# Fitting a helical minibinder to glucosyl-3-phosphoglycerate synthase

The starting design was a 65-residue minibinder that laid two helices across a mostly helical patch of glucosyl-3-phosphoglycerate synthase from a Bacillota bacterium. Every structure and binding change described here was computed, not measured.

Target sequence: MEVSAVIPAYNEEAAIGKTIRALQAVEGINEIIVIDDGSQDRTAQAAREAGAITFSLAANFGKGQALAVGCALSEGDILLLLDADLGDSAREAAALLEPVMAGDADMSIAVFPLTPGEGGFGLVQGLSRWAIKRSGGPLLTQPLSGQRAMKRSVWQELGFGYGFGIETALGMGVHRLGYRVVEVPVAMTHRRTGRDLRGMVHRGRQFVHVLLAILRHWRWLLG

Starting design: MSKGLKLLKEAVEAYKKVMKKAGKEDKEEIKKLFIEFVSEFKDEAKDVGDEEAEEFAEKILKELQ

A model of the two together, with the target as the first chain:
Amino acid sequence: MEVSAVIPAYNEEAAIGKTIRALQAVEGINEIIVIDDGSQDRTAQAAREAGAITFSLAANFGKGQALAVGCALSEGDILLLLDADLGDSAREAAALLEPVMAGDADMSIAVFPLTPGEGGFGLVQGLSRWAIKRSGGPLLTQPLSGQRAMKRSVWQELGFGYGFGIETALGMGVHRLGYRVVEVPVAMTHRRTGRDLRGMVHRGRQFVHVLLAILRHWRWLLG
Amino acid sequence: MSKGLKLLKEAVEAYKKVMKKAGKEDKEEIKKLFIEFVSEFKDEAKDVGDEEAEEFAEKILKELQ
């Protein structure tokens, strides 16, 4: 089984190189694809210099679109979806891959240590978790975690949605289609969002996207 | 229109569409979660000085509570 790592990146010139180099140390990854989602800095150049296959989009279309492009361009039987800002902690992807490569799960979801006050809108996770449980999906600790490994078939059947709604849609649908999901504790770290304008916009978008995922898949909420 | 106000209006539109489809019990939980979101968004809008978003959030809370 071959593994494709797919990394959407937007203005991550400082972290993307370290993330890629750490992934190159992970056994079993056959290709690393970075989708530069219209960055204004040197993100694409840094990714190429670190050895990733890199494609630049014309504008910032959002995480969902970047993931769709990257997964469509990939050839692996297993998709490893990772954020660009993991740095050296991307080595923890080995633990994330293991259940899927062993055939014990069809999708694995990273569970991170959380610090007090992190993620100022814990309610976005609450809405996502509610929707997943209400649709018959798994009870997830971190339903919006973007670090995942999955069989290509899981992505092909469920990997659609706008922006941050993809994680919710995946959770809502996996059990209905007979897929097995596990949460994997990993020592990954990434940049925290603060209580500034960028953080507010980010969390607002997450909430909107989760609502849109619920709207798109409302029939799953009916039972 | 400020960025916060634009996002909040998008959230209200999505919320209304979801509520039209939700069953009675689900409406109560979705409404509770939406009120909590708007309340937090109001506080963040205040912290960053987005007065348009803050005022609109207050209006939404009064209508829902």

The binder's first helix followed the target from Val201 to Trp218. Its second covered the target's Leu123, Trp130, Met200 and Phe207, with acidic side chains meeting arginines around this hydrophobic surface. Each step mutated the working design, the best so far. Residues numbered above 65 always belong to the target.

## Step 1: Asp26 to Tyr, Ile30 to Leu, Val48 to Tyr

Asp26 formed a salt bridge with the target's Arg134 and, like Ile30, touched Trp130. Val48 rested against Asp196, Leu197 and Met200. Together, the mutations were predicted to be very harmful. No reliable binding position emerged, leaving no contacts to show which was responsible.

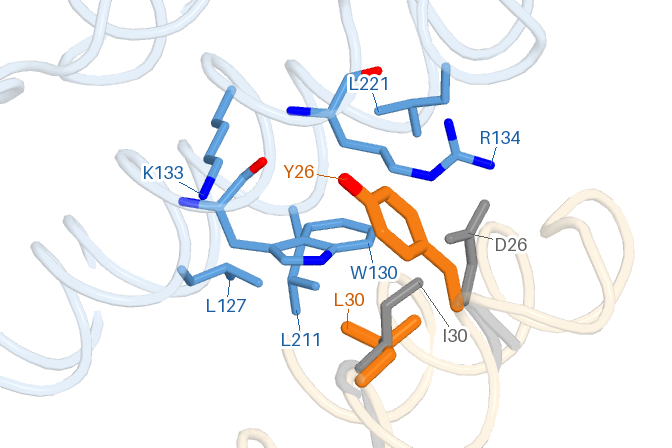
Asp26 to Tyr and Ile30 to Leu, overlaid on the earlier pose near Trp130 and Arg134, with old side chains gray, new ones orange and target residues blue. These views use one predicted model apiece and draw its polar contacts as dashes; the discussion ignores those that don't recur across predictions.

## Step 2: Ala11 to Ile, Phe41 to Trp

Ala11 grazed the target's Val208 and Leu211, while Phe41 lay against Met200 and Gly204. Enlarging both gave a far poorer predicted binder with no dependable placement. Extra bulk at either site may have disturbed the fit.

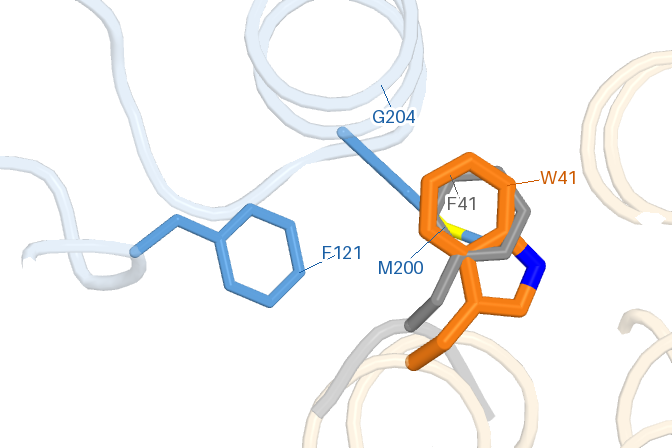
Phe41 to Trp beside the target's Phe121, Met200 and Gly204.

## Step 3: Gly4 to Leu, Glu25 to Lys, Phe41 to Trp

Gly4 only brushed the target's Met200, which Phe41 contacted more fully, and Glu25 had no lasting partner. The combination was computed to be strongly unfavorable. With the binder's position uncertain, added bulk and reversed charge could not be separated as causes.

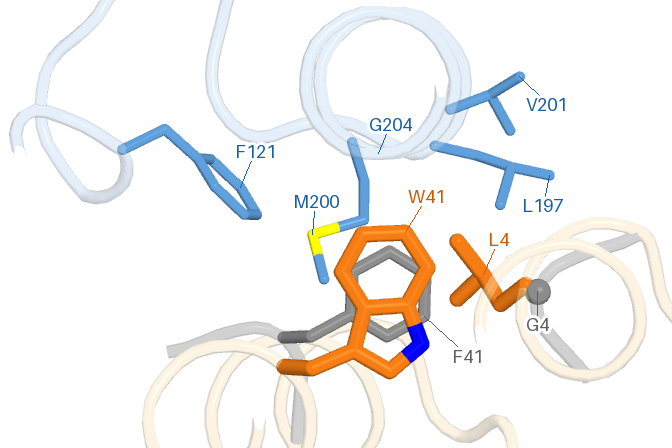
Phe41 to Trp and Gly4 to Leu near the target's Leu197, Met200 and Val201.

## Step 4: Lys21 to Leu, Glu40 to Asn, Phe41 to Trp

Lys21 leaned on the target's Leu215 and Trp218, Glu40 on Leu123, and Phe41 on Met200 and Gly204. This variant was a much poorer predicted binder, again without a settled pose. The recurring tryptophan was a suspect, though it had not been tested alone.

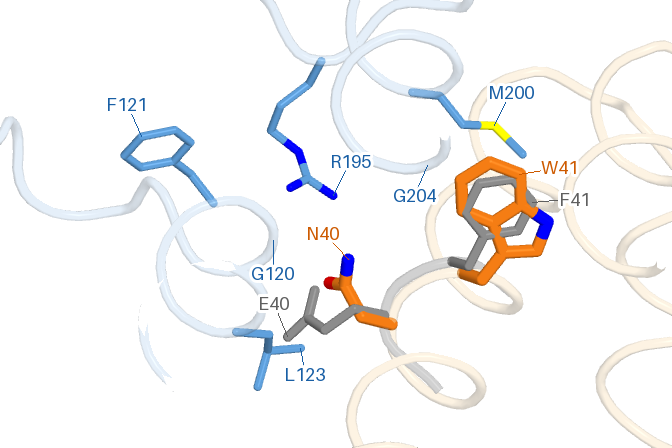
Glu40 to Asn and Phe41 to Trp near the target's Leu123, Arg195 and Met200.

## Step 5: Ala11 to Val

A branched side chain replaced the methyl group that skimmed the target's Val208 and Leu211. This lone mutation was predicted to be severely harmful, and the binder could not be placed reliably. The surrounding packing may have left little spare room.

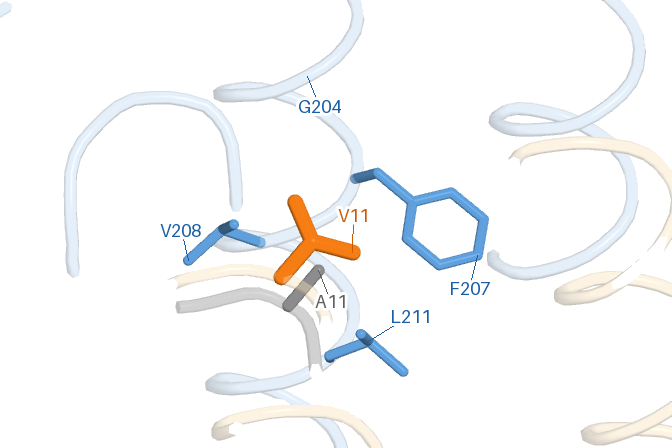
Ala11 to Val facing the target's Val208 and Leu211.

## Step 6: Ala11 to Ile

The same alanine, just within reach of Val208 and Leu211, became isoleucine. The computed effect was strongly unfavorable, with no clear pose. As with valine, a branched side chain seemed hard to accommodate in the otherwise unchanged binder.

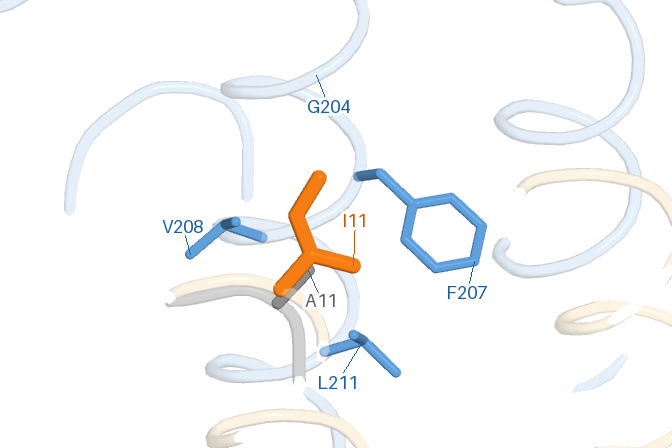
Ala11 to Ile among the target's Gly204, Phe207, Val208 and Leu211.

## Step 7: Lys3 to Glu, Phe41 to Trp

Lys3 touched the target's Val201, and Phe41 covered Met200 and Gly204. The pair was predicted to be harmful. Both new residues kept those contacts, and Glu3 gained a salt bridge to Arg205, but the binder's Glu44 lost its bridge to Arg195. Every variant with Trp41 had fared worse, suggesting that the larger ring suited this site poorly.

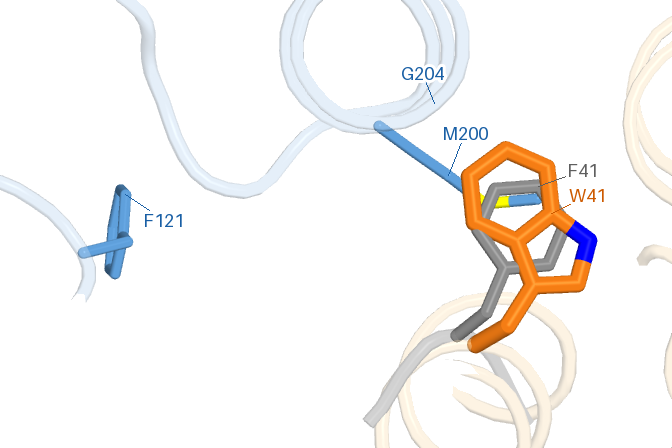
Phe41 to Trp against the target's Met200 and Gly204.

## Step 8: Ala11 to Ile, Lys21 to Leu, Glu36 to Leu

Ala11 sat near the target's Val208 and Leu211, Lys21 met Leu215 and Trp218, and Glu36 met Leu123. Making all three more hydrophobic produced a far poorer predicted binder with no trustworthy pose. Matching a greasy surface with greasy residues was apparently not enough.

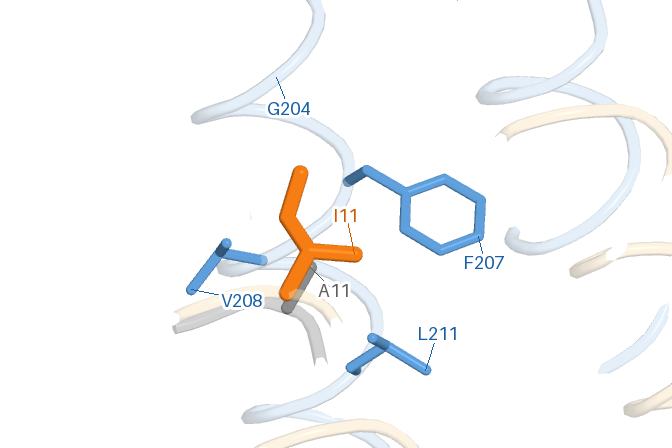
Ala11 to Ile near the target's Phe207 and Val208.

## Step 9: Ala11 to Ile, Ile30 to Leu

Ala11 made glancing contact with the target's Val208 and Leu211, while Ile30, on the second helix, touched Trp130. This pairing was computed to be favorable and became the working design.

Ile11 reached Gly204, Phe207 and Val208, and Leu30 stayed on Trp130. Meanwhile, the binder's Phe34 left Phe207, Phe37 left Gly204, and Glu44 lost its bridge to Arg195. Only Leu30 distinguished this variant from step 6, so it made the difference when Ile11 was present. Leucine branches farther from the backbone than isoleucine, which may have let the helices settle around the larger residue 11.

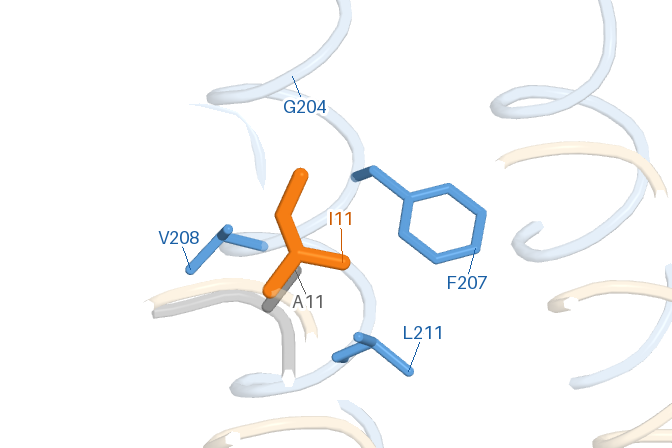
Ala11 to Ile beside the target's Gly204, Phe207 and Val208.

## Step 10: Leu33 to Ala

Leu33 nestled against the target's Leu127 and Trp130. Trimming it was predicted to be very harmful and left the binder's placement unresolved. Alanine was probably too short to fill that hydrophobic space.

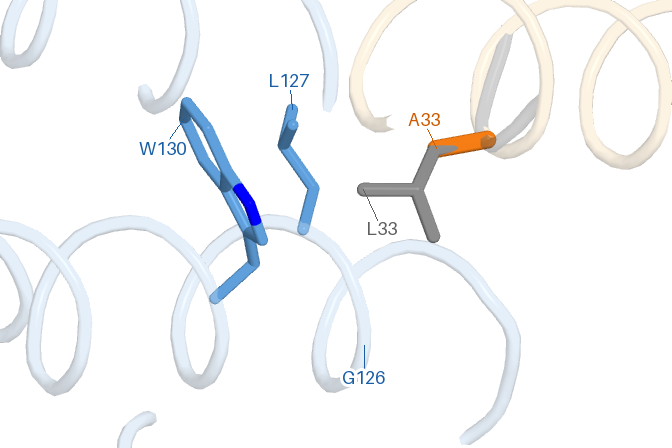
Leu33 to Ala, overlaid on the earlier pose by the target's Leu127 and Trp130.

## Step 11: Glu40 to Asn

In the working design, Glu40 touched the target's Leu123 and formed a salt bridge with Arg195. The shorter, neutral asparagine was predicted to be helpful and was carried forward. It kept the Leu123 contact and gave up the bridge, so the contacts did not explain the gain.

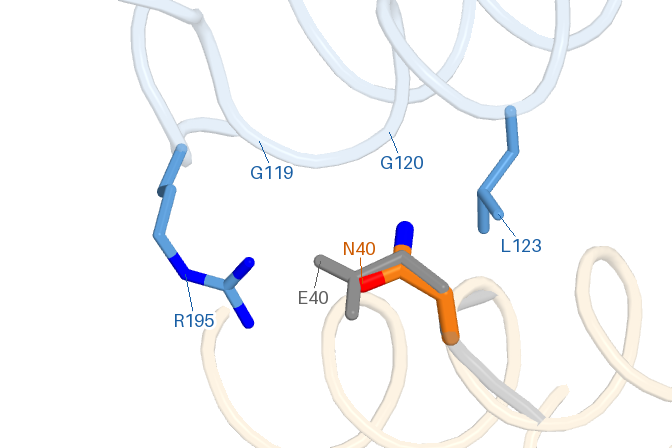
Glu40 to Asn near the target's Leu123 and Arg195.

## Step 12: Lys3 to Glu, Leu7 to Val, Asp26 to Tyr

By now Lys3 had no consistent target contact. Leu7 touched Val201, Gly204 and Arg205, while Asp26 met Trp130 and paired with Arg134. The result was a better predicted binder, and all three mutations joined the working design.

Glu3 grazed Val201 and Arg205, and Val7 retained Gly204 and Arg205. Tyr26 lay against Trp130, Arg134 and Leu221. The binder's Glu25 and Glu29 took over salt bridging to Arg134, and Glu29 hydrogen-bonded to Trp130, although Lys21 slipped off Leu215. Broader aromatic contact with charge pairing preserved could explain the gain, but no mutation could be credited individually.

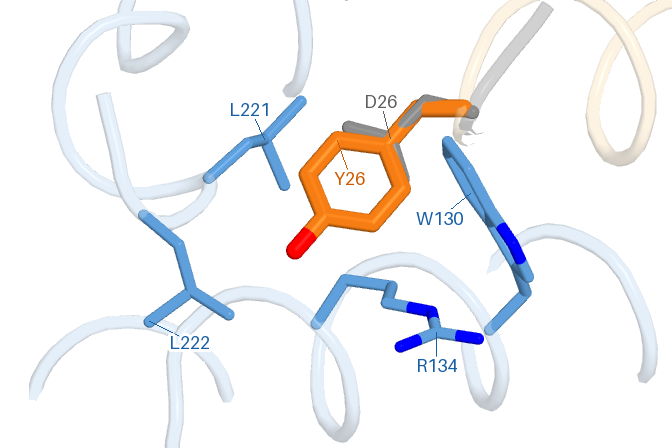
Asp26 to Tyr among the target's Trp130, Arg134 and Leu221.

## Step 13: Lys17 to Glu, Val18 to Tyr, Glu25 to Asp

Lys17 touched the target's Leu215, Val18 sat among Leu211, Ile214 and Leu215, and Glu25 bridged to Arg134. These mutations were computed to be highly unfavorable, yielding no credible pose. Tyrosine may have overcrowded valine's site, though the charge reversal or the shorter acid could also have mattered.

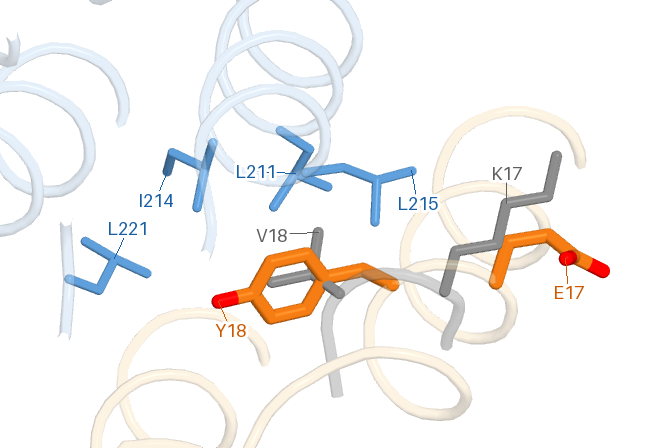
Val18 to Tyr and Lys17 to Glu by the target's Leu211, Ile214 and Leu215.

## Step 14: Val48 to Leu

Val48 contacted the target's Asp196, Leu197 and Met200. Leucine was predicted to be harmless but offered no clear gain, so valine stayed. Leu48 kept Asp196 and Met200 while losing Leu197, hinting at some tolerance at this end of the interface.

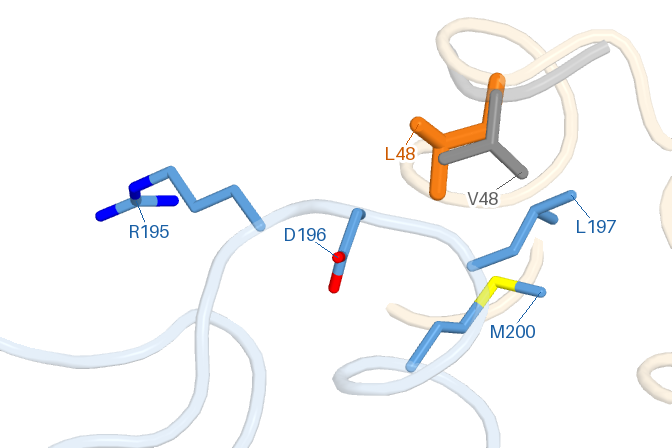
Val48 to Leu near the target's Asp196, Leu197 and Met200.

## Step 15: Leu33 to Val, Asn40 to Ile

Leu33 pressed against the target's Leu127 and Trp130, and Asn40 against Leu123. Replacing both made a much poorer predicted binder that lacked a reliable pose. Shortening residue 33 may have cost packing, as in step 10, but Ile40 could have contributed, and both replacements branch near the backbone, which helices tend to disfavor.

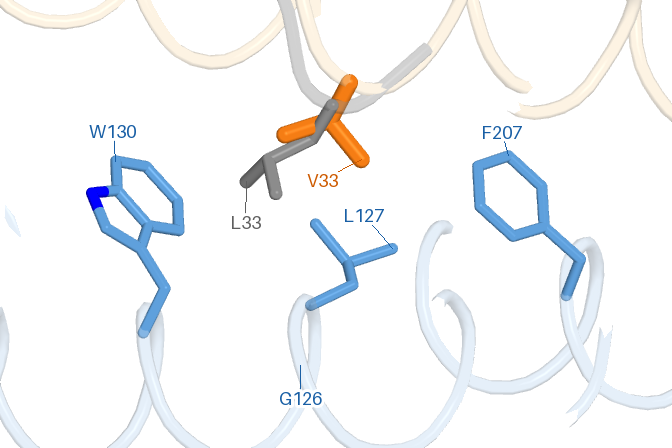
Leu33 to Val beside the target's Leu127, Trp130 and Phe207.

## The final design

The best design came from step 12 and was a far better predicted binder than the start, with a well-defined modelled interface. It carried Lys3 to Glu, Leu7 to Val, Ala11 to Ile, Asp26 to Tyr, Ile30 to Leu and Glu40 to Asn.

Final sequence: MSEGLKVLKEIVEAYKKVMKKAGKEYKEELKKLFIEFVSNFKDEAKDVGDEEAEEFAEKILKELQ

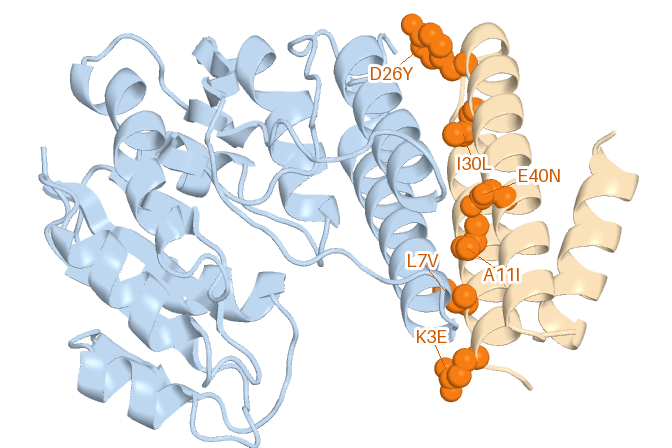
The final complex, with the target pale blue, the binder pale orange and mutated side chains as orange spheres.

## What this target wants

The predictions favored a closely fitted hydrophobic center. On the binder's first helix, aliphatic Val7, Ile11, Ala14 and Val18 followed the target from Gly204 to Leu215, with Ile11 favored only alongside Leu30. On the second, Tyr26, Leu30 and Leu33 gathered around the target's Trp130, Phe37 covered Leu123 and Phe207, and Phe41 and Val48 met Met200.

Around that center, the favored design paired acids with target arginines: Glu10 with Arg205, Glu25 and Glu29 with Arg134, and Glu44 with Arg203. At position 40, however, neutral asparagine was preferred to a bridging glutamate.

The predictions argued against shrinking Leu33 or enlarging Ala11 alone. Tryptophan at 41 and tyrosine at 18 or 48 also looked worth avoiding, though each was tried only alongside other mutations.